# Tuning an antibody Fv against a DUF3024 protein

The target is the DUF3024 domain-containing protein from Pseudonocardia thermophila.

Target sequence: MSMVLAEEVRRRVAQWCAAQVSGVERRHRQVGYTVRGEVVTIADRRAPRYPELSTSWTSEPLVQLRLEDPAAGRWVAYRPGAEEGTWEPAGRSGEDPVALLDDVLAATR

Starting Fv, numbered sequentially along each chain: VH: QVQLQESGPGLVKPSQTLSLTCTVSAYSITSVGDWNWIRQHPGKGLEWIGYIVENGKTAYNPSLKSRVTISRDTSKNQFSLKLSSVTAADTAVYYCARFREYPSGFSWGQGTTLTVSS VL: DIQMTQSPSSLSASVGDRVTITCRASQNIDNDLAWYQQKPGKVPKPLIYSADSLQSGVPSRFSGSGSGTDFTLTISSLQPEDVATYFCHQDYSKLFTFGAGTKLELK

The predicted pose of the binder on its target:
Amino acid sequence: MSMVLAEEVRRRVAQWCAAQVSGVERRHRQVGYTVRGEVVTIADRRAPRYPELSTSWTSEPLVQLRLEDPAAGRWVAYRPGAEEGTWEPAGRSGEDPVALLDDVLAATR
Amino acid sequence: QVQLQESGPGLVKPSQTLSLTCTVSAYSITSVGDWNWIRQHPGKGLEWIGYIVENGKTAYNPSLKSRVTISRDTSKNQFSLKLSSVTAADTAVYYCARFREYPSGFSWGQGTTLTVSS
Amino acid sequence: DIQMTQSPSSLSASVGDRVTITCRASQNIDNDLAWYQQKPGKVPKPLIYSADSLQSGVPSRFSGSGSGTDFTLTISSLQPEDVATYFCHQDYSKLFTFGAGTKLELK
């Protein structure tokens, strides 16, 4: 996998994440991502609701994309599993990771 | 999703301290959320007792605060309720529950019946 | 703390009826109001969050409305499986409170 391909994917995912939250909402919510090798993980981050409890921002996993067939450019989507930190197939795949994010999250709504 | 299971003695004598434990699986109790105790008296509505949050701070129902302690054991992934000086009025089904913020809501344990009787 | 006054305490309705249950907060709670359904012998089940947002898997005949102090749960066409007690809950304050509940029965 070339570095050019990975950087383009990261840029597109970053733009997608930023588009999920309105300007005013950004004070309280962010959609973040991490890239490790051929794995992209998306998380929903939220500010504490009760500041007097002094809790930190939360991070809840939303979806993980894995490039499972690099030659075909095929990404496979995963949803959070029954146990924290685990992942299960979402039953969706495709060549465009950003379109796949929209598809998977629309199916969970 | 998070799974919660209450355990406790079922029967407690008046004036004793009620002690219940919630065992949490699939999620760590140091993860996001409010880890609650809620009770329901026979034929009545729900009464929130209190919670412990992921950083160990607590919030309690003001009407019960003087008798309530909620604590946790992170190594066992458990949190517990102690209610002191119980009377027959404390007889209820006790639920542990996780409150998460988005979407807002409780995930409930199955509940355990506690009876205060001599 | 914030008191939640639920009305009516009970009601009877026929299959197909439009059912309305109300919840009033003693102070402004924005839209931080949820609705729960509890069937006899069961744990409460979430229906509505943030006053008007339908929880996943909940039938579309359920809806919520309101903001501030006055909130409404509506069942557009009552079904037999909707026999239950309904509770509102506020999470505006770190000190949670529930309404006393509304028992819904079939005629």

Every structure and every effect of a swap described here comes from computational prediction, not from measurement.

## Step 1: VH Y27D and S28D

The starting Fv is our template, the best design so far. What happens if VH Y27D and S28D put adjacent aspartates into its CDR-H1?

Prediction: The variant is less likely to bind, by the model. VH Y27 rests against target E84 in the template, and the VH S28 backbone hydrogen-bonds to the same glutamate. The variant cannot be placed reliably, but repulsion between the new acids and that glutamate is a plausible cause. The template stays.

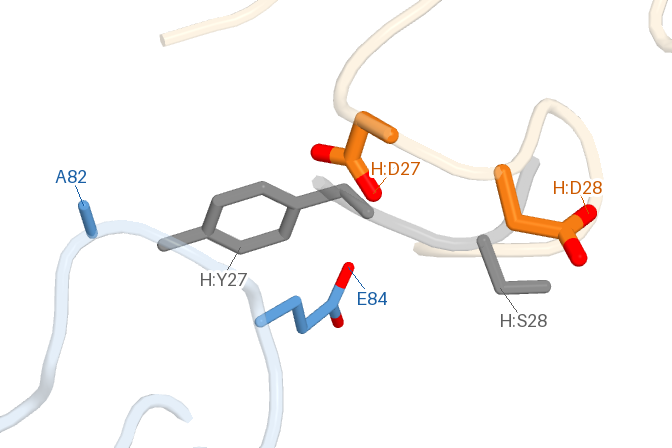
VH Y27D and S28D near target A82 and E84, with old side chains gray, new ones orange and target residues blue. Each close-up shows one of several predicted models, with close polar atoms joined by dashes; the text goes by what most predictions agree on, which may be fewer bonds.

## Step 2: VH V53N and VL S93M

How does the Fv respond to VH V53N in CDR-H2 together with VL S93M in CDR-L3?

Prediction: It is predicted to bind worse. VH V53 lies against target T55, while VL S93 only grazes target Y50. Asparagine may spoil a small nonpolar contact, or methionine may crowd the tyrosine, but the modelled complex is too uncertain to tell. Neither swap is kept.

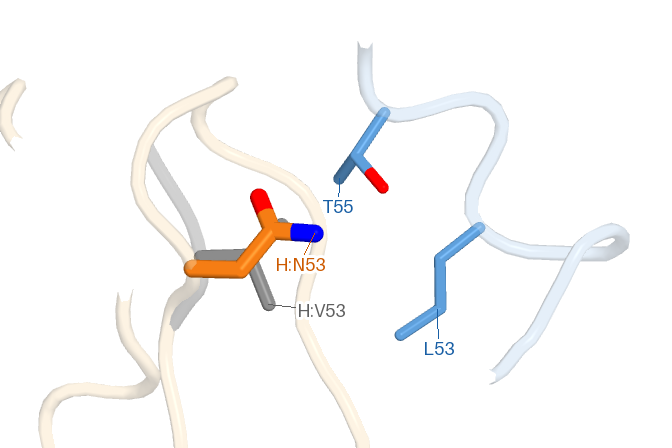
VH V53N, laid onto the template's pose, with target L53 and T55.

## Step 3: VH A26L and VL D91L

What do two leucines do, VH A26L in CDR-H1 and VL D91L in CDR-L3?

Prediction: By the model, this design is far more likely to bind. VH L26 keeps alanine's contact with target E83 and its main-chain hydrogen bond with target E84. VL L91 trades a salt bridge to target R49 for packing against it, while its backbone still bonds to target Y50.

Elsewhere, VH V32 reaches target S56, VH E101 moves from target R49 to R46, and VH E54 replaces VH N55 and K57 in bonding to target S54. Leucine may suit the carbon stems of long charged side chains, though neither swap can be credited alone. Both enter the template.

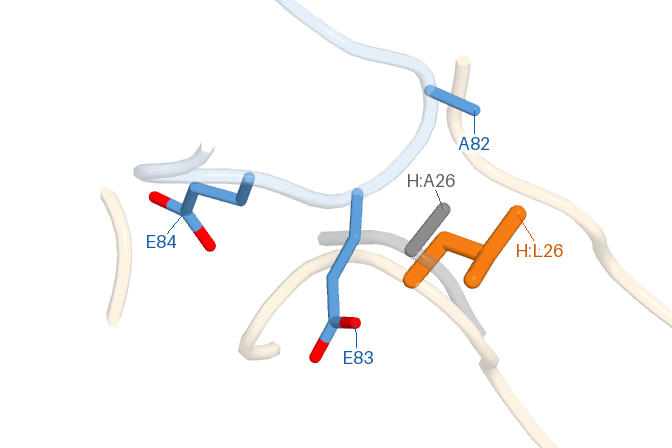
VH A26L with target A82, E83 and E84.

## Step 4: VH Y27L and P103R

What follows from pairing VH Y27L in CDR-H1 with VH P103R in CDR-H3?

Prediction: Predicted binding is much worse. VH L27 only brushes target E84, where tyrosine sat closely, and neither residue at VH 103 holds a lasting contact. VH Q1 and L26 also let go of the target's A82–E84 loop. That release may outweigh new contacts from VH E101 to target R49 and VH Y102 to target R46. The template is unchanged.

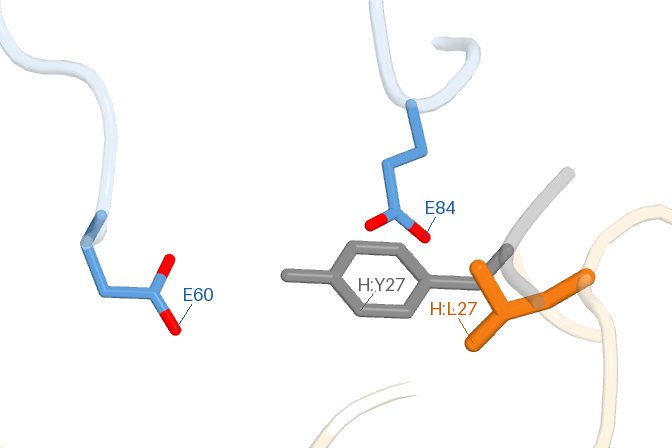
VH Y27L with target E60 and E84.

## Step 5: VH Y27L and G33H

What if VH Y27L comes with a fellow CDR-H1 swap, VH G33H?

Prediction: This pair is predicted to bind better. VH L27 now sits against target E84, and VH H33 lightly meets target E60, where glycine had no stable contact. VH E54 gains a hydrogen bond to target S56, although VH R98 loses a salt bridge to target E60 and VH Y102 leaves target L62. The same leucine appeared in step 4, so the accompanying swap evidently matters. Both swaps carry forward.

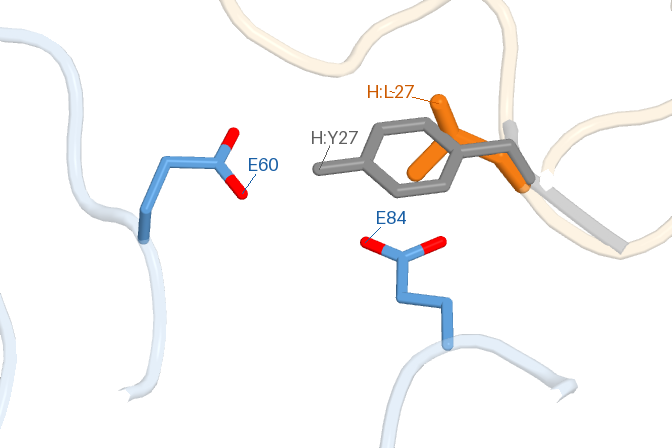
VH Y27L shown beside target E60 and E84.

## Step 6: VH R100S and G105A

How does CDR-H3 take VH R100S and G105A?

Prediction: The model makes binding far less likely. VH R100 leans on target E60, a contact serine does not maintain, and VH 105 has no regular partner before or after. VH E54 loses its bond to target S56, while VH K57 gains one to the target E52 backbone. The lost contacts may matter, or alanine may restrict a loop shape that glycine allows. We keep the template.

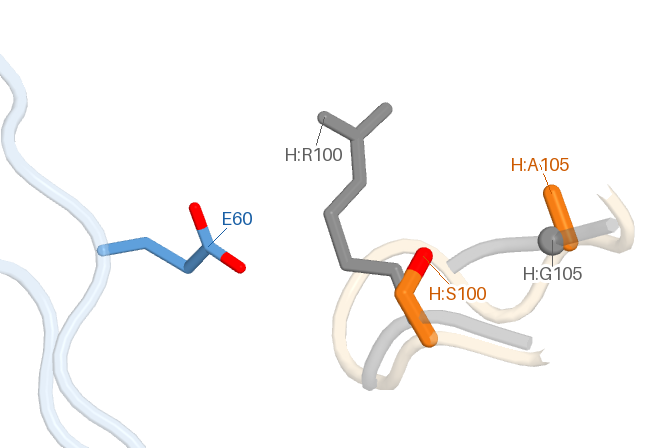
VH R100S and G105A with target E60.

## Step 7: VH L26K and K57G

What comes of adding a lysine to CDR-H1 with VH L26K and removing one from CDR-H2 with VH K57G?

Prediction: The Fv is predicted to bind far worse. VH L26 normally meets target E83 and E84, and VH K57 lies along target L53. Lysine looks a natural partner for glutamates, but any attraction may not repay the loss of packing at these sites. No dependable structure emerges to check this, and the pair is dropped.

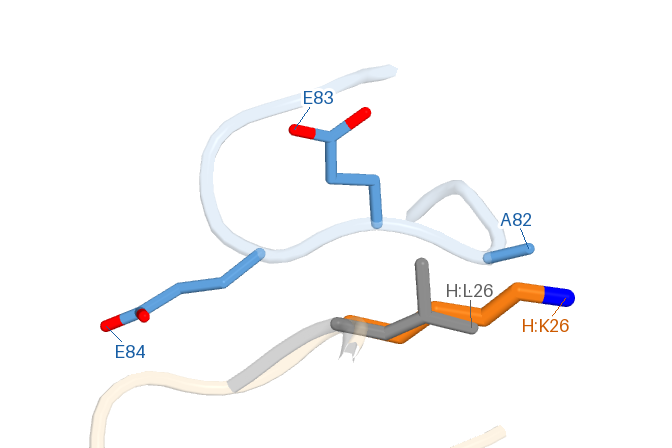
VH L26K with target A82, E83 and E84.

## Step 8: VH V32I and VL L91A

Suppose one nonpolar side chain grows, VH V32I, while another shrinks, VL L91A. What is the effect?

Prediction: Binding becomes much less likely, by the model. In the template, VH V32 fits against target S56 and T58, and VL L91 covers target R49. The variant finds no convincing placement. Isoleucine could overfill the first site, and alanine could leave a gap at the second. The template stands.

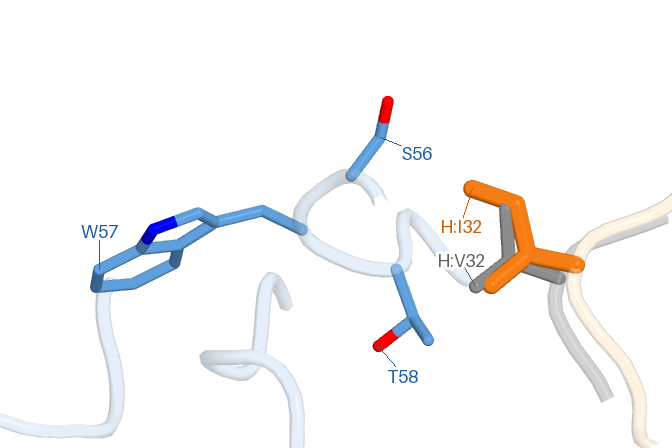
VH V32I with target S56, W57 and T58.

## Step 9: VH H33N and Y102S

What happens when small polar groups replace rings, through VH H33N in CDR-H1 and VH Y102S in CDR-H3?

Prediction: The result is far worse predicted binding. VH N33 loses histidine's light touch on target E60. VH S102 still meets target R46, but hydrogen-bonds to target D44 where tyrosine lay against it. Bonds from VH S31 to target E84 and VH E54 to target S56 also disappear. A new hydrogen bond may be poor compensation for a broad aromatic surface. Both swaps are discarded.

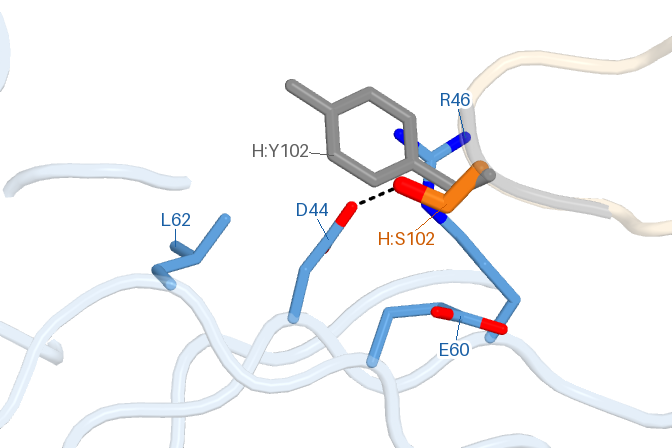
VH Y102S with target D44, R46, E60 and L62.

## Step 10: VH R100N and E101Y

How does the design fare when VH R100N and E101Y neutralize neighbouring charges in CDR-H3?

Prediction: It is far less likely to bind, according to the model. VH E101 contacts target R46 and forms a salt bridge with target R49, whereas tyrosine settles on target T58. VH N100 scarcely reaches target E60. Also lost are the links from VH E54 to target S56, VH Y102 to target D44 and VL K94 to target E52. Taking an acid away from the target's arginines probably contributes. Nothing carries forward.

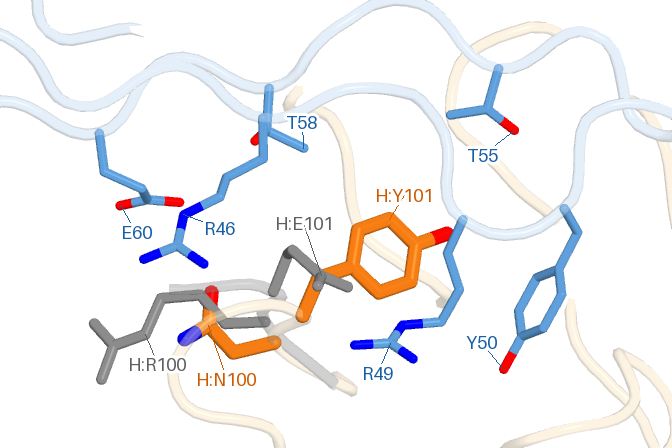
VH E101Y and R100N with target R46, R49, Y50, T55, T58 and E60.

## Step 11: VH L27I and VL K94Q

What about VH L27I in CDR-H1 combined with VL K94Q in CDR-L3?

Prediction: This variant is predicted to bind much worse. VL K94 stretches across target Y50, E52 and L53, forming a salt bridge with the glutamate that neutral glutamine cannot make. Isoleucine branches nearer the backbone than VH L27 and may fit differently against target E84. Without a trustworthy complex, both explanations remain tentative. The template holds.

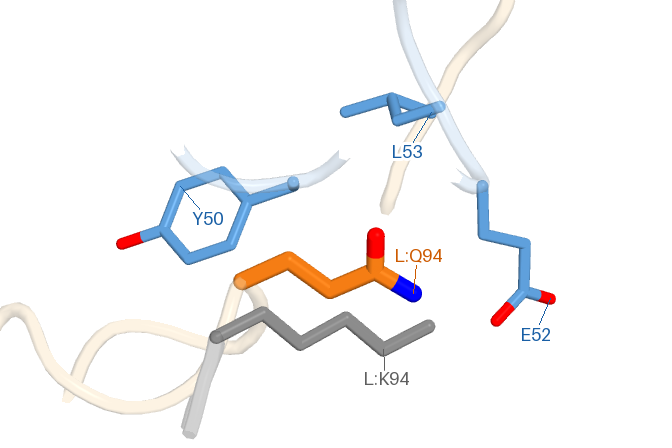
VL K94Q with target Y50, E52 and L53.

## Step 12: VH R100S, G105A and F106L

What results when VH R100S and G105A are joined in CDR-H3 by VH F106L?

Prediction: Modelled binding is far worse than the template's. VH S100 only skims target E60, and VH 105 and 106 make no sustained target contact in either design. VH S104 gains a hydrogen bond to target R49, but VH E54 loses its bond to target S56. Changes to the loop's internal support could be involved, which the contacts cannot establish. The swaps are set aside.

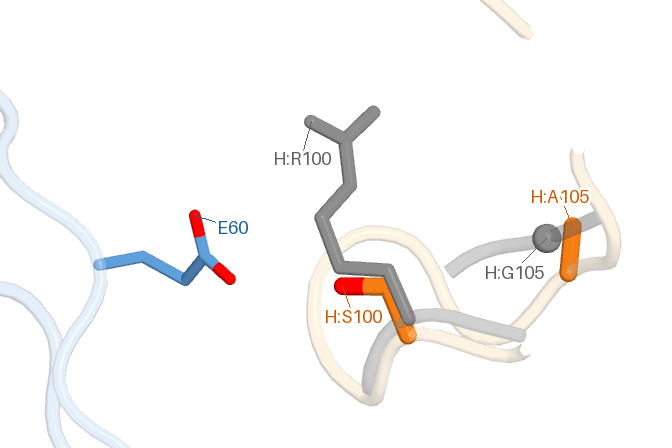
VH R100S and G105A beside target E60.

## Step 13: VH L26I and R100K

How do two conservative swaps, VH L26I and R100K, play out?

Prediction: They leave the Fv less likely to bind, by the model. VH I26 loses leucine's packing on target E83 and its backbone bond with target E84, and VH S28 and S31 stop bonding to that glutamate too. VH E101 also leaves target R46. New salt bridges, from VH K100 to target E60 and VH R98 to target E84, apparently cannot make up for the loosened CDR-H1. The template remains.

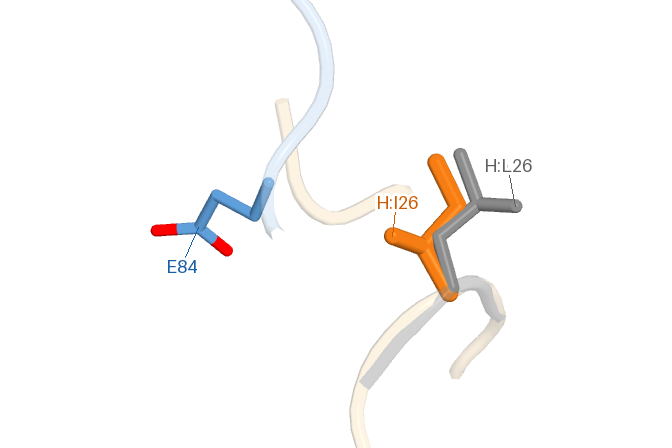
VH L26I with target E84, the old binder laid onto the new pose.

## Step 14: VH R100H, VH Y102N and VL D32E

What do VH R100H and Y102N do alongside VL D32E, a longer acid in CDR-L1?

Prediction: The combination is predicted to bind far worse. VH H100 loses arginine's contact with target E60. VH N102 contacts and hydrogen-bonds to target R46 but no longer covers target D44. VL E32 preserves the salt bridge to target R49, yet the Fv shifts position and VH E101 parts from target R46. As in step 9, losing the tyrosine ring may be costly. None is retained.

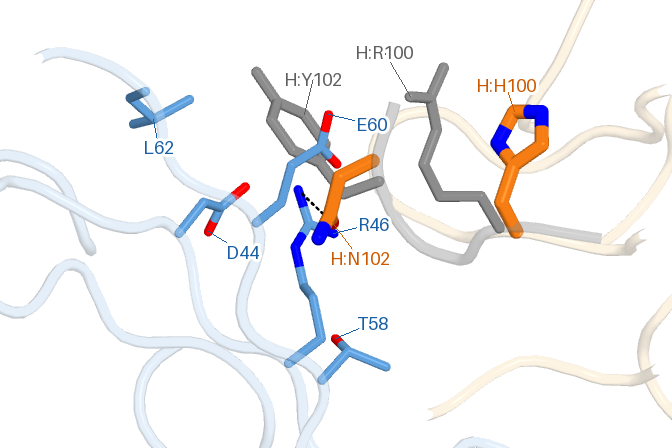
VH Y102N and R100H with target D44, R46, T58, E60 and L62.

## Step 15: VH V32I and VL D32E

VH V32I and VL D32E each add a single carbon. What does that change?

Prediction: The model finds the Fv much less likely to bind. The template sets VH V32 against target S56 and T58 and pairs VL D32 with target R49, while the variant has no well-defined bound arrangement. Since each swap preserves chemical character, a tight size requirement at one or both sites is a reasonable guess. The shorter residues stay.

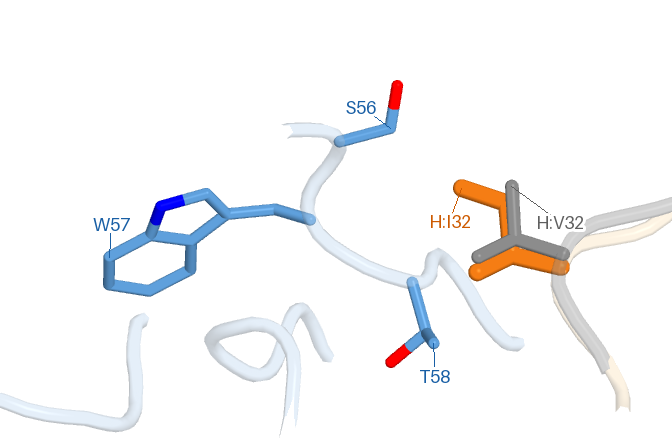
VH V32I beside target S56, W57 and T58.

## Step 16: VH L26R, VH S31Y and VL D32E

How does the interface respond to VH L26R and S31Y in CDR-H1, plus VL D32E?

Prediction: Expected binding is far worse. VH L26 and S31 hold the target's E83–E84 segment, and VL D32 pairs with target R49. Tyrosine is probably too long to reproduce serine's hydrogen bond, and arginine may not reproduce leucine's fit. The variant's placement is too uncertain to separate these possibilities, and the template is kept.

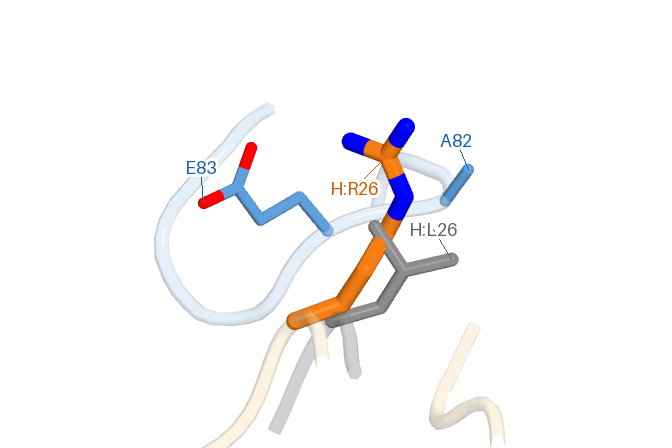
VH L26R, laid onto the template's pose, with target A82 and E83.

## Step 17: VH L27G, T58K and E101Y

What happens with a swap in each heavy-chain CDR: VH L27G, T58K and E101Y?

Prediction: The design is predicted to bind worse. VH G27 retains little of leucine's contact with target E84, and VH S31 loses its hydrogen bond there. VH 58 is marginal to target L53 as either threonine or lysine. VH Y101 again abandons target R46 and R49 for target T58, consistent with glutamate suiting this position better. The template does not change.

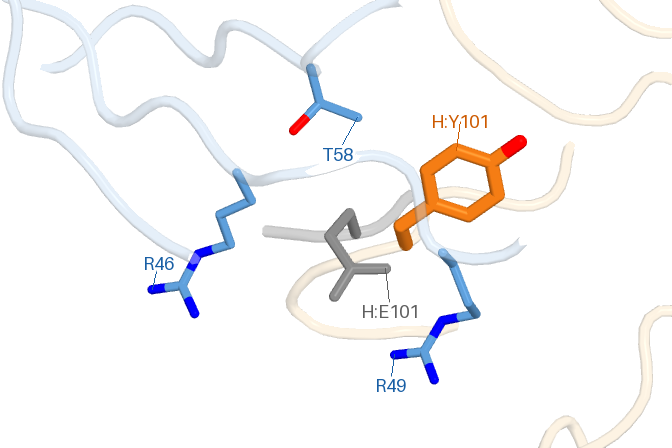
VH E101Y with target R46, R49 and T58.

## Step 18: VH D34L, R100S and P103R

What is the effect of VH D34L in CDR-H1 with VH R100S and P103R in CDR-H3?

Prediction: This Fv is more likely to bind, by the model. VH S100 gives up target E60, while two previously unengaged positions make glancing contacts, VH L34 with target Y50 and VH R103 with target E60. VH V32 adds target W57, and VH Y102 moves off target R46 onto target E60 and L62. VL K94 loses its salt bridge to target E52.

The relocated arginine may keep positive charge near target E60 while the surrounding packing improves. VH R100S and P103R each appeared earlier in variants predicted to bind far worse, so their effects may depend on context. All three swaps join the template.

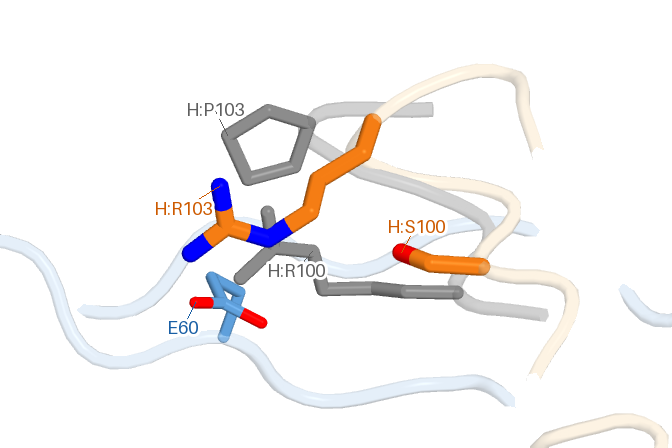
VH P103R and R100S with target E60.

## The resulting design

The step 18 design is the best overall and is predicted to bind far better than the start, with a confidently modelled interface. It carries VH A26L, Y27L, G33H, D34L, R100S and P103R, plus VL D91L.

Final sequence: VH: QVQLQESGPGLVKPSQTLSLTCTVSLLSITSVHLWNWIRQHPGKGLEWIGYIVENGKTAYNPSLKSRVTISRDTSKNQFSLKLSSVTAADTAVYYCARFSEYRSGFSWGQGTTLTVSS VL: DIQMTQSPSSLSASVGDRVTITCRASQNIDNDLAWYQQKPGKVPKPLIYSADSLQSGVPSRFSGSGSGTDFTLTISSLQPEDVATYFCHQLYSKLFTFGAGTKLELK

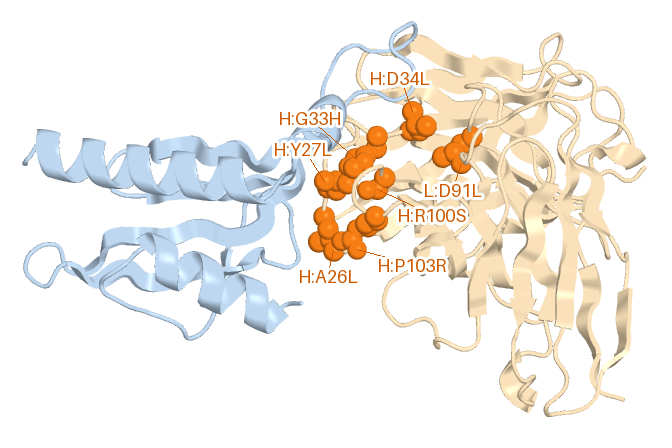
The whole final complex, with the target pale blue, the binder pale orange and side chains that differ from the start as orange spheres.

## What this target wants from a binder

Because swaps always came in groups, preferences at single positions are inferences. At the target's A82–E84 loop, the predictions favor leucines at VH 26 and 27, with hydrogen bonds to target E84 from the VH 26 and 28 backbones and a small serine at VH 31. They favor a compact valine at VH 32 against target S56, W57 and T58.

Around target R46 and R49, they favor glutamate at VH 101, with aspartate at VL 32 and leucine at VL 91 also meeting the latter arginine. An aromatic VH Y102 covers target D44, E60 and L62. The target's Y50–S54 stretch takes rings and long side chains from VL F96, VL K94, VH Y51 and VH K57, along with hydrogen bonds from VH E54, VH N55 and the CDR-L3 backbone.

The predictions disfavor combinations that put acids at VH 27 and 28, replace VH L26 with isoleucine or a basic residue, enlarge VH 32, VH 105 or VL 32, or remove the VH 101 acid or the VH 102 ring. Overall, they favor close packing and intact backbone hydrogen bonds over simply adding salt bridges.